Designing a minibinder against the exodeoxyribonuclease 7 small subunit

How does a small protein cover a long strip of nonpolar side chains while accommodating the charged residues along its edges? That is the problem posed by this largely helical site on the small subunit of bacterial exodeoxyribonuclease 7.

The target sequence: MKIEEDLKKLEEITTRLEKDDLPLDEAISLFEEGLSLAASVKKGLEEARLRIEKAVEETKGTFSLEPFDLS

The starting binder, 77 residues in three helices: SSDTIEEALARFLMVIVTLFAAFARKAPKSDKKKFKERAKKYVDRFIDKYGDELDDIRDPVEERFEAYFETLDELLD

Modelled complex:
């Protein structure tokens, strides 16, 4: 999963979408591409969150440490 | 930590708000209210799902959401 790469692409789309001389049909296409990238980023973030939750839970079972990588 | 997942979540939410606002500025006036409603639902669902990880940034994100959509409301006038 390439969260950072997809985020950069999404930010570039927002910048292009803000250009004054952009025709509406091109703006719609950019927006649709943005939504597709947003779905990809959201999925990647959900997967990353689940991995962190698992790692935290496993560490609690292994070391019983409260002040862990929580920070 | 906050410099990995939390920062990515915050960036993502800010970019999503920006994407909707930027497109809404191009959309016909009759569609702008619907875009605001969709963006708000998306942001609310995101905050509800990730709220525990976003505690430190919840208020800044909500503030930026409102600022962008105040601009959109002005365009409806």
């Amino acid at each position: 999963m390439k969260i950072e790469e997809d985020l950069k692409k999404l930010e570039e789309i927002t910048t292009r979408l803000e250009k004054d001389d952009l025709p509406l049909d091109e703006a719609i296409s950019l927006f649709e591409e943005g939504l597709s990238l947003a779905a990809s980023v959201k999925k990647g973030l959900e997967e990353a969150r689940l991995r962190i939750e698992k790692a935290v839970e496993e560490t609690k079972g292994t070391f019983s440490l409260e002040p862990f990588d929580l920070s | 930590s906050s410099d990995t997942i939390e920062e990515a979540l915050a960036r993502f939410l800010m970019v999503i708000v920006t994407l909707f606002a930027a497109f809404a500025r191009k959309a016909p006036k009759s569609d702008k209210k619907k875009f605001k409603e969709r963006a708000k639902k998306y942001v609310d669902r995101f905050i509800d799902k990730y709220g525990d990880e976003l505690d430190d940034i919840r208020d800044p994100v909500e503030e930026r959401f409102e600022a962008y959509f105040e601009t959109l409301d002005e365009l409806l006038d």

All structures and outcomes here are computed predictions, and none has been measured in an experiment. Each trial applies script-chosen mutations to the incumbent, the best binder so far, and is compared with it.

1. What happens with Ala8→Ile/Arg11→Ala/Phe12→Asn in the binder's first helix? Ala8 grazes the target, Arg11 forms salt bridges with target Glu4 and Glu11, and Phe12 nestles among target Leu7, Leu10, Ala38, Val41, Lys42 and Leu45. Predicted binding is greatly reduced, and no reliable pose emerges. Losing both the ring and the salt bridges is a plausible cause, though their effects cannot be separated.

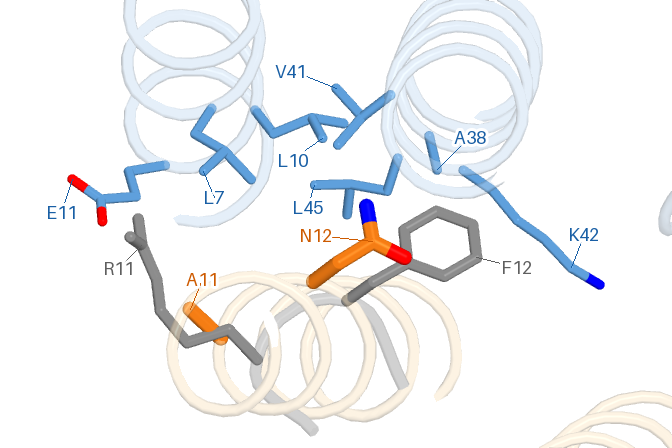
Phe12→Asn/Arg11→Ala near target Leu7, Glu11 and Leu45, with old side chains gray, new ones orange and target residues blue. Throughout, dashed lines are the polar contacts of just the one model drawn; the text goes by what most predictions agree on, which may be fewer bonds.

2. How does Ser1→Tyr/Lys26→Phe fare? Binder Ser1 has no lasting contact, while Lys26 hydrogen-bonds to the backbone of target Lys19 and rests against target Ala27. Predicted binding is sharply reduced. The binder cannot be placed with confidence, so the ring's inability to make that hydrogen bond is only a possible explanation.

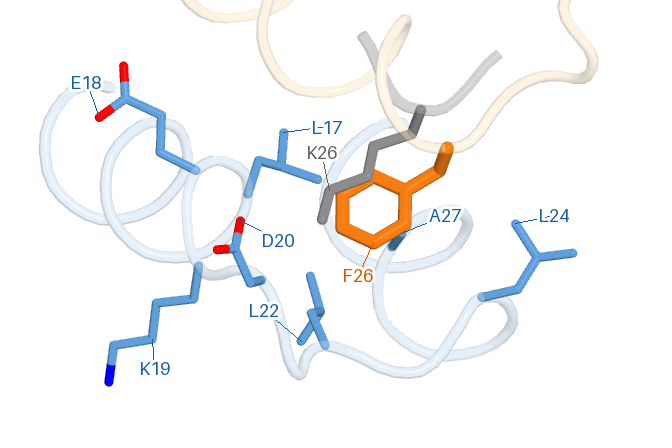
Lys26→Phe beside target Lys19, Asp20 and Ala27.

3. What does Lys49→Glu/Tyr50→Phe/Glu53→Asp do in the second helix and following loop? Binder Lys49 pairs with target Glu46, Tyr50 hydrogen-bonds to that same residue, and binder Glu53 pairs with target Arg49 close to target Glu53. Predicted binding is improved, and all three mutations are kept. Glu49 now pairs with target Lys42, although target Glu46 is nearby, and Phe50 lies against target Leu45, Glu46 and Arg49. Asp53 retains the salt bridge. The new pairing and added nonpolar contact may share the credit.

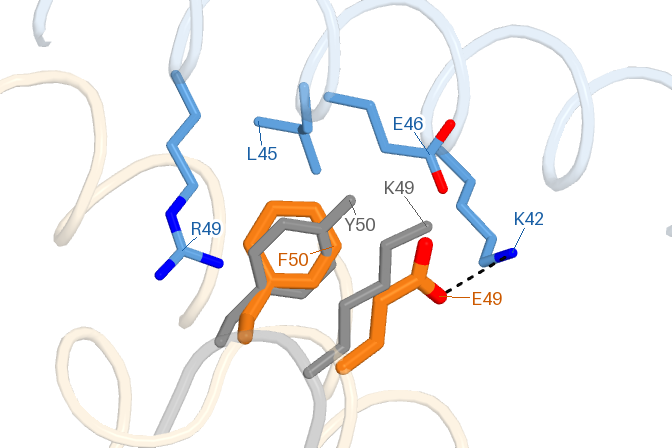
Tyr50→Phe/Lys49→Glu with target Lys42, Leu45, Glu46 and Arg49.

4. What follows from Ile5→Leu/Thr18→Arg/Leu72→Phe? Binder Ile5 touches target Ala48 and Ile52, Thr18 touches target Thr14, and Leu72 is off the interface. This variant becomes the incumbent, with improved predicted binding. Leu5 meets target Arg49 and Ile52, while Arg18 keeps the old contact and adds a hydrogen bond to target Thr15 and a salt bridge to target Glu18. Arginine's reach to this polar edge probably helps, though it is not tested alone.

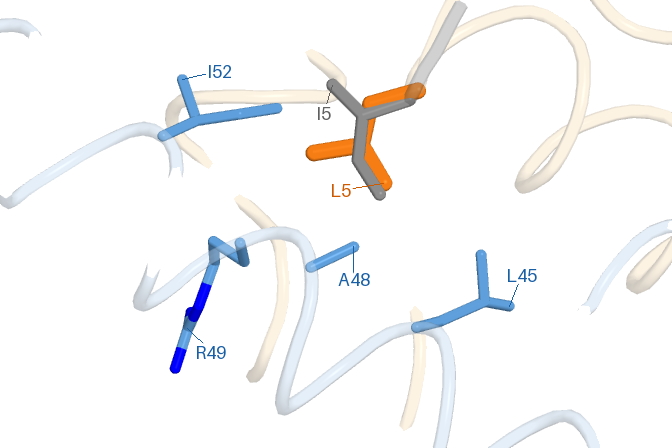
Ile5→Leu near target Ala48, Arg49 and Ile52.

5. Does Arg18→Ala/Asp55→Leu/Tyr68→Ala make a difference? Of these binder residues, only Arg18 engages the target, at its Thr14, Thr15 and Glu18. Predicted binding is reduced. Ala18 merely brushes target Thr14, which suggests that the lost polar bonds matter, although the two third-helix mutations could also contribute.

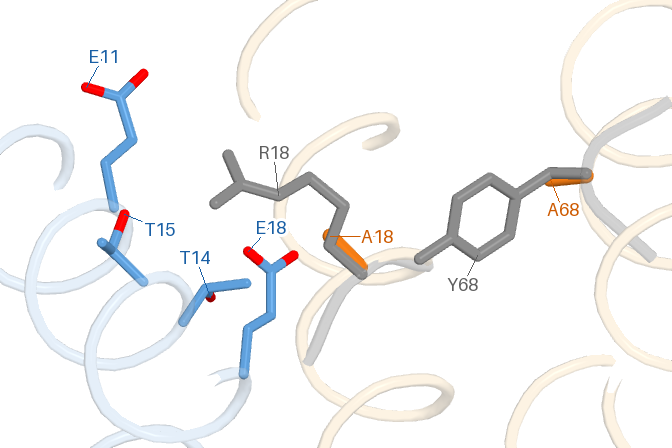
Arg18→Ala/Tyr68→Ala, shown with target Thr14, Thr15 and Glu18.

6. What comes of Phe23→Trp/Glu49→Lys? Binder Phe23 sits among target Leu17, Ala27, Ile28 and Phe31, and Glu49 pairs with target Lys42. The result is greatly reduced predicted binding, with no dependable pose. Tryptophan may be too bulky for the patch, and lysine may repel target Lys42.

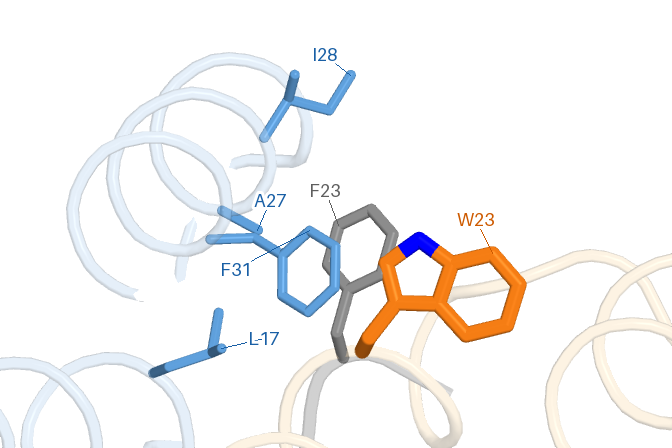
Phe23→Trp laid onto the incumbent's pose, with target Leu17, Ala27, Ile28 and Phe31.

7. How does the design respond to Ser2→Arg/Ala8→Leu/Phe20→Tyr/Ala27→Met? Binder Ala8 skims target Ile3, Leu7 and Leu45, Phe20 contacts target Phe31, and the other two have no steady partner. Predicted binding is improved, and all four carry forward. Tyr20 spans target Phe31 and Leu35, Leu8 skims the same residues as before, and Met27 brushes target Leu24. Several small additions to the covered nonpolar surface may explain the gain.

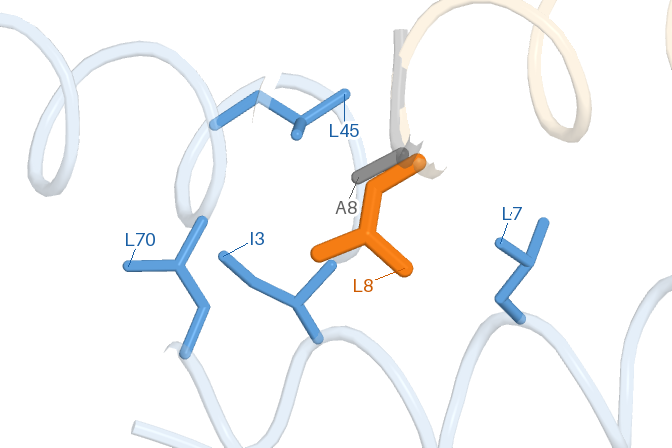
Ala8→Leu with target Ile3, Leu7 and Leu45.

8. What is the effect of Asp3→Glu/Phe12→Ala/Arg18→Ser? Binder Asp3 has no stable contact, Phe12 fills the pocket between the target's helices, and Arg18 bonds to target Thr15 and Glu18. Predicted binding is strongly reduced. Ala12 only grazes target Leu7, Val41 and Leu45, and Ser18 loses both polar bonds. Both side chains are probably too short for their sites.

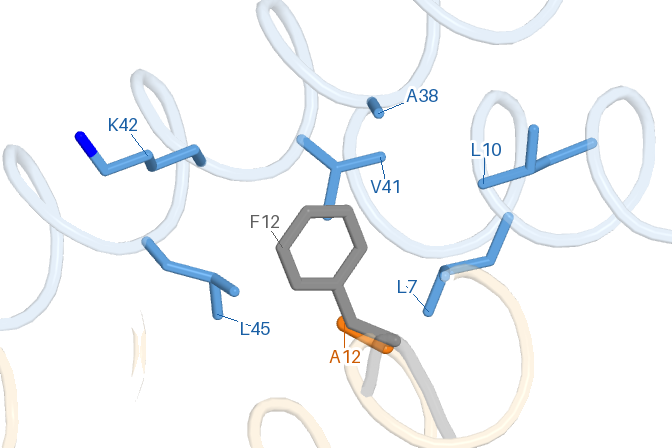
Phe12→Ala among target Leu7, Leu10, Val41 and Leu45.

9. And what of Asp3→Tyr/Phe12→Ile/Ala22→Arg? Binder Asp3 is unengaged, Phe12 occupies its pocket, and Ala22 lies against target Leu17 and Glu18. Here predicted binding is greatly reduced. Arg22 gains a salt bridge to target Glu18, but Ile12 misses target Leu10, Ala38 and Lys42. Being hydrophobic is apparently not enough at position 12, where the ring's size and shape seem to count.

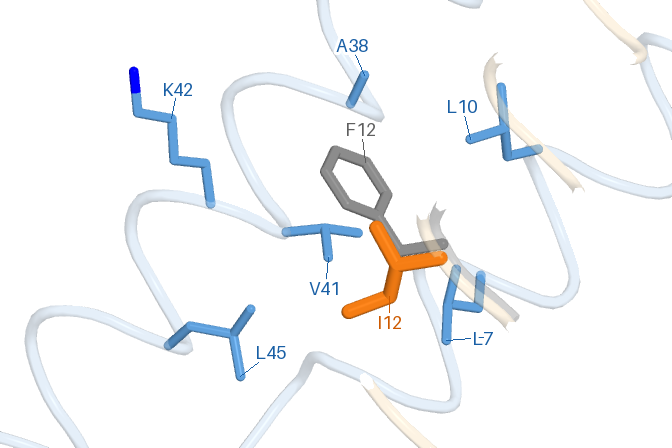
Phe12→Ile with target Leu10, Ala38, Val41 and Lys42.

10. Where does Asp3→Asn/Leu8→Glu/Phe23→Leu/Arg25→Asp lead? Binder Asp3 has no partner, Leu8 lightly touches nonpolar residues, Phe23 covers the patch around target Phe31, and Arg25 pairs with target Asp20. Predicted binding is reduced. Leu23 keeps most of the patch but loses target Leu17, while Glu8 lands near target Glu4 and Asp25 near target Asp20. Charge repulsion and thinner packing are both likely costs.

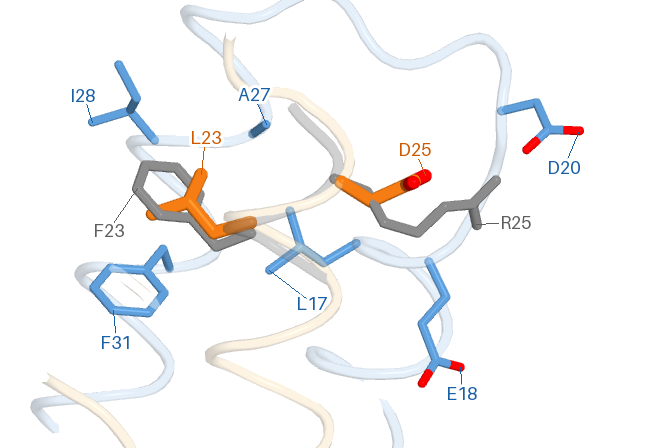
Phe23→Leu/Arg25→Asp near target Leu17, Asp20 and Phe31.

11. What results from Asp3→Pro/Arg18→Lys/Arg25→Lys/Tyr42→Met? The binder's two arginines pair with target Glu18 and Asp20, Tyr42 grazes target Ala38, Ala39 and Lys42, and Asp3 is free. Predicted binding is much reduced. Pro3 touches target Glu4, but Met42 loses contact and neither lysine keeps its salt bridge. Arginine's longer reach and broad hydrogen-bonding tip may supply something that charge alone does not.

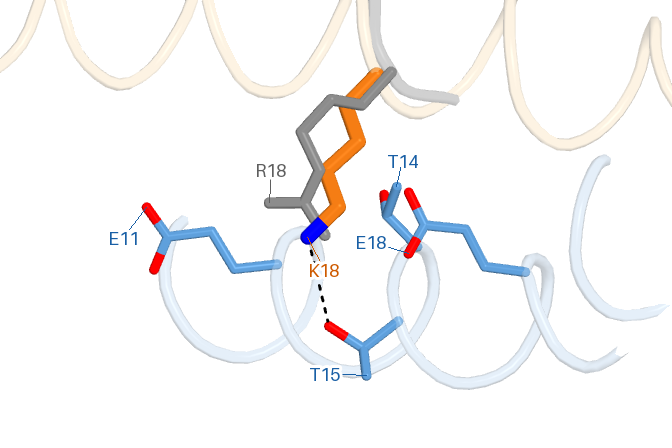
Arg18→Lys beside target Thr14, Thr15 and Glu18.

12. How does Asp3→Tyr/Thr4→Tyr/Tyr20→Val/Gly51→Tyr compare? Among these binder residues, only Tyr20 has steady contacts, with target Phe31 and Leu35. The variant shows sharply reduced predicted binding. Tyr4 gains a hydrogen bond to target Glu4, but Val20 scarcely reaches target Phe31. Lost aromatic packing is a likely cause, and replacing the loop glycine could add strain.

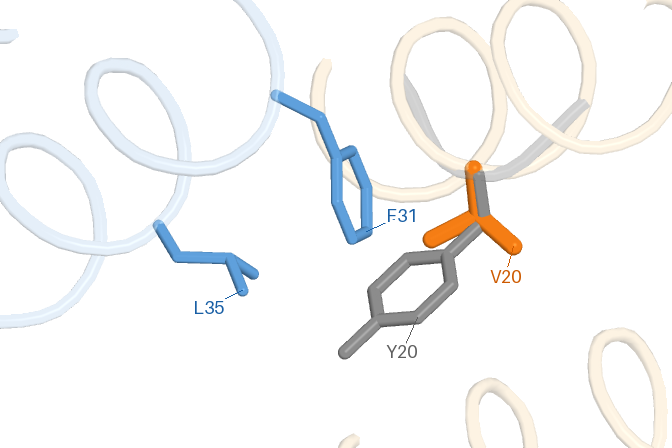
Tyr20→Val with target Phe31 and Leu35.

13. What does Leu9→Tyr/Phe23→Lys bring? Binder Leu9 touches target Leu45, and Phe23 contacts target Leu17, Ala27, Ile28 and Phe31. Predicted binding is greatly reduced. Tyr9 preserves its contact, whereas Lys23 retains only target Phe31. A flexible, charged side chain probably suits this nonpolar patch poorly.

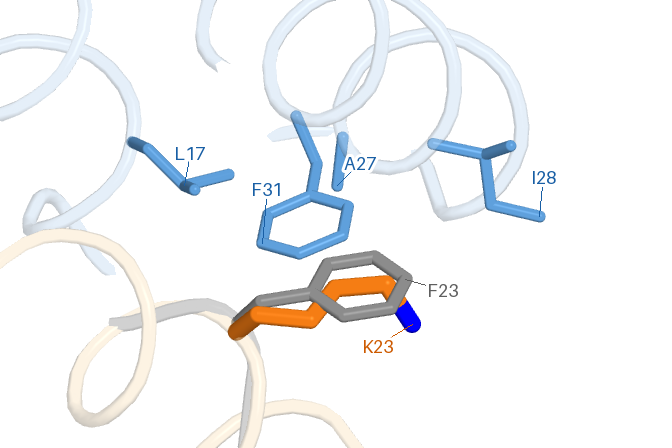
Phe23→Lys among target Leu17, Ala27, Ile28 and Phe31.

14. What changes with Ser1→Val/Phe12→Asn/Arg25→His? Binder Ser1 is free, Phe12 sits in its pocket, and Arg25 pairs with target Asp20. Predicted binding is reduced by a wide margin. Val1 picks up target Ile52, but His25 loses the salt bridge and Asn12 reaches only target Leu7, Val41 and Leu45. Burying a small polar amide in that pocket is likely to be costly.

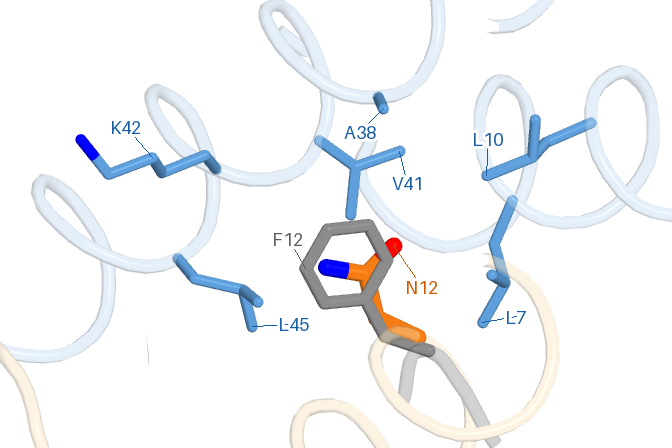
Phe12→Asn with target Leu7, Ala38, Val41 and Leu45.

15. Does Arg38→Met/Ile47→Met matter? Both positions lie in the binder's second helix, and neither steadily touches the target. Predicted binding is improved, making this the incumbent. The methionines make no lasting target contact either, so the contacts do not explain the gain.

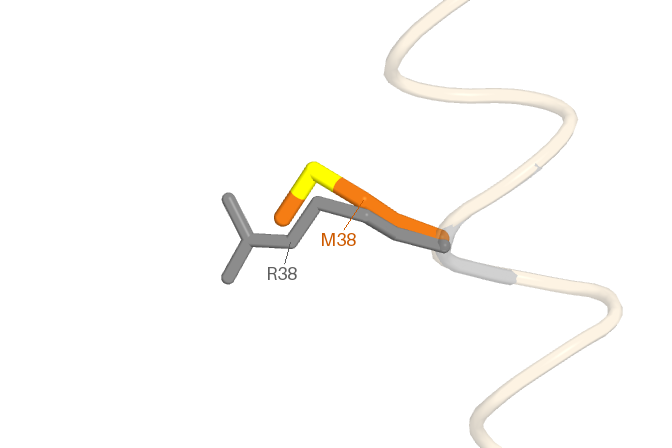
Arg38→Met, with no target residue near enough to be drawn.

16. How does Glu6→Ser/Ile16→Met turn out? Binder Glu6 has no target partner, and Ile16 just brushes target Ala38. Predicted binding is strongly reduced. Met16 presses more closely on target Ala38, while binder Tyr20 loses target Leu35. The longer side chain may disturb neighbouring packing, but these small shifts hardly account for so large a drop.

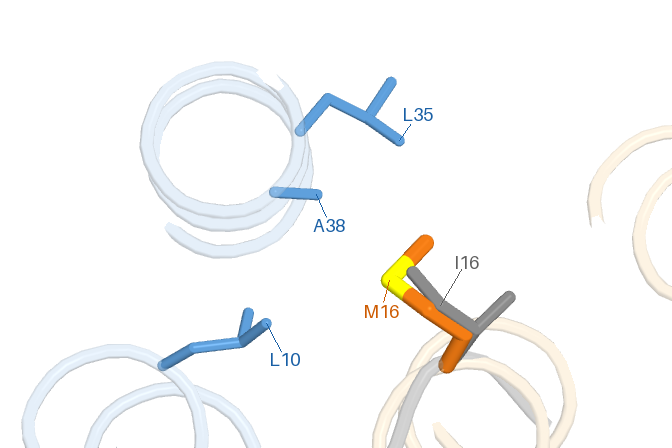
Ile16→Met near target Leu10, Leu35 and Ala38.

17. What about Asp3→Glu/Val15→Thr/Val17→Phe? Binder Val15 rests on target Leu10, Glu11 and Thr14, and the other two lack steady contacts. This time predicted binding is reduced. Thr15 loses target Thr14, Glu3 approaches the like-charged target Glu4, and binder Arg25 loses a hydrogen bond to the backbone of target Glu18. Added polarity at a packing position and repulsion may both contribute.

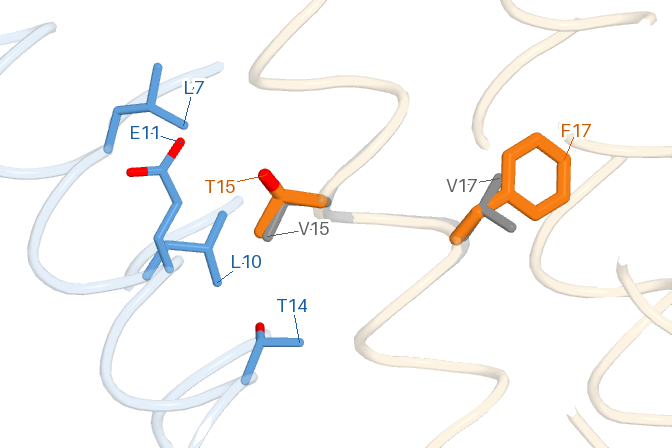
Val15→Thr/Val17→Phe with target Leu10, Glu11 and Thr14.

18. What happens under Phe12→Leu/Tyr42→Phe/Phe46→Gln/Asp53→Lys? Binder Phe12 fills its pocket, Tyr42 makes glancing contacts, Phe46 lies on target Lys42 and Leu45, and Asp53 pairs with target Arg49. Predicted binding is greatly reduced. Leu12 loses target Leu10, both Leu12 and Gln46 lose target Leu45, and Phe42 only grazes target Leu35. Lys53 gives up the salt bridge. Weaker packing and the lost charge pair probably act together.

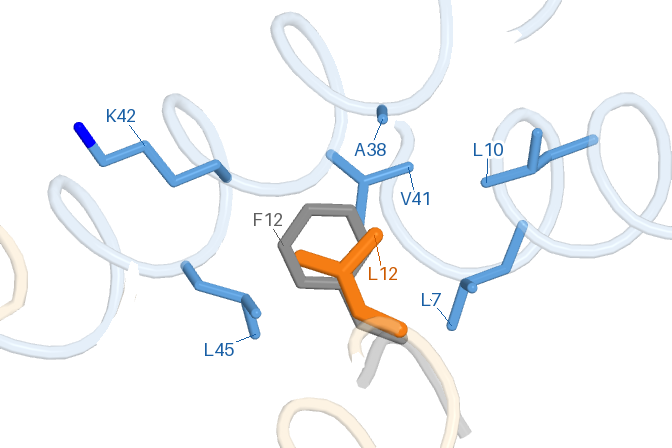
Phe12→Leu among target Leu7, Leu10, Lys42 and Leu45.

The best design is the one from trial 15, which also carries the mutations of trials 3, 4 and 7. Its predicted binding is greatly improved over the start, and its interface is modelled with confidence.

Its sequence: SRDTLEELLARFLMVIVRLYAAFARKMPKSDKKKFKEMAKKYVDRFMDEFGDDLDDIRDPVEERFEAYFETFDELLD

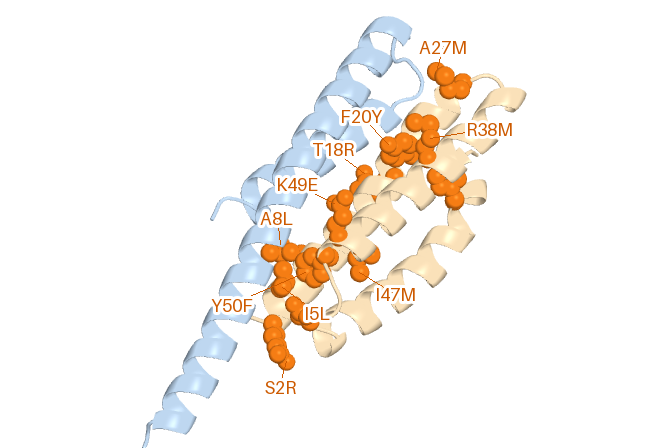
The whole final complex, with the target pale blue, the binder pale orange and side chains that differ from the start as orange spheres.

What, then, does this target want from a binder? The predictions favor a helix that lays aromatic rings along the nonpolar strip: binder Phe12 in the pocket around target Leu10 and Leu45, Tyr20 over target Phe31 and Leu35, and Phe23 beside target Leu17 and Ile28. Binder Leu5, Leu8, Leu9, Val15 and Leu19 fill out this face, and Phe46 and Phe50 extend it from the second helix. At the edges, they favor arginine at binder positions 18 and 25, facing target Glu18 and Asp20, and acidic residues at 49 and 53, facing target Lys42 and Arg49. Binder Arg11 and Lys26 keep polar bonds to target Glu11 and the backbone of target Lys19.

The predictions disfavor smaller or polar replacements for Phe12 and Phe23, valine at binder position 20, lysine in place of the edge arginines, and new acids near target Glu4 or Asp20. Tryptophan at binder position 23 and methionine at 16 also warrant caution. Because every trial combines mutations, these preferences are inferences, firmest at binder positions 12, 18 and 23, where different substitutions point the same way.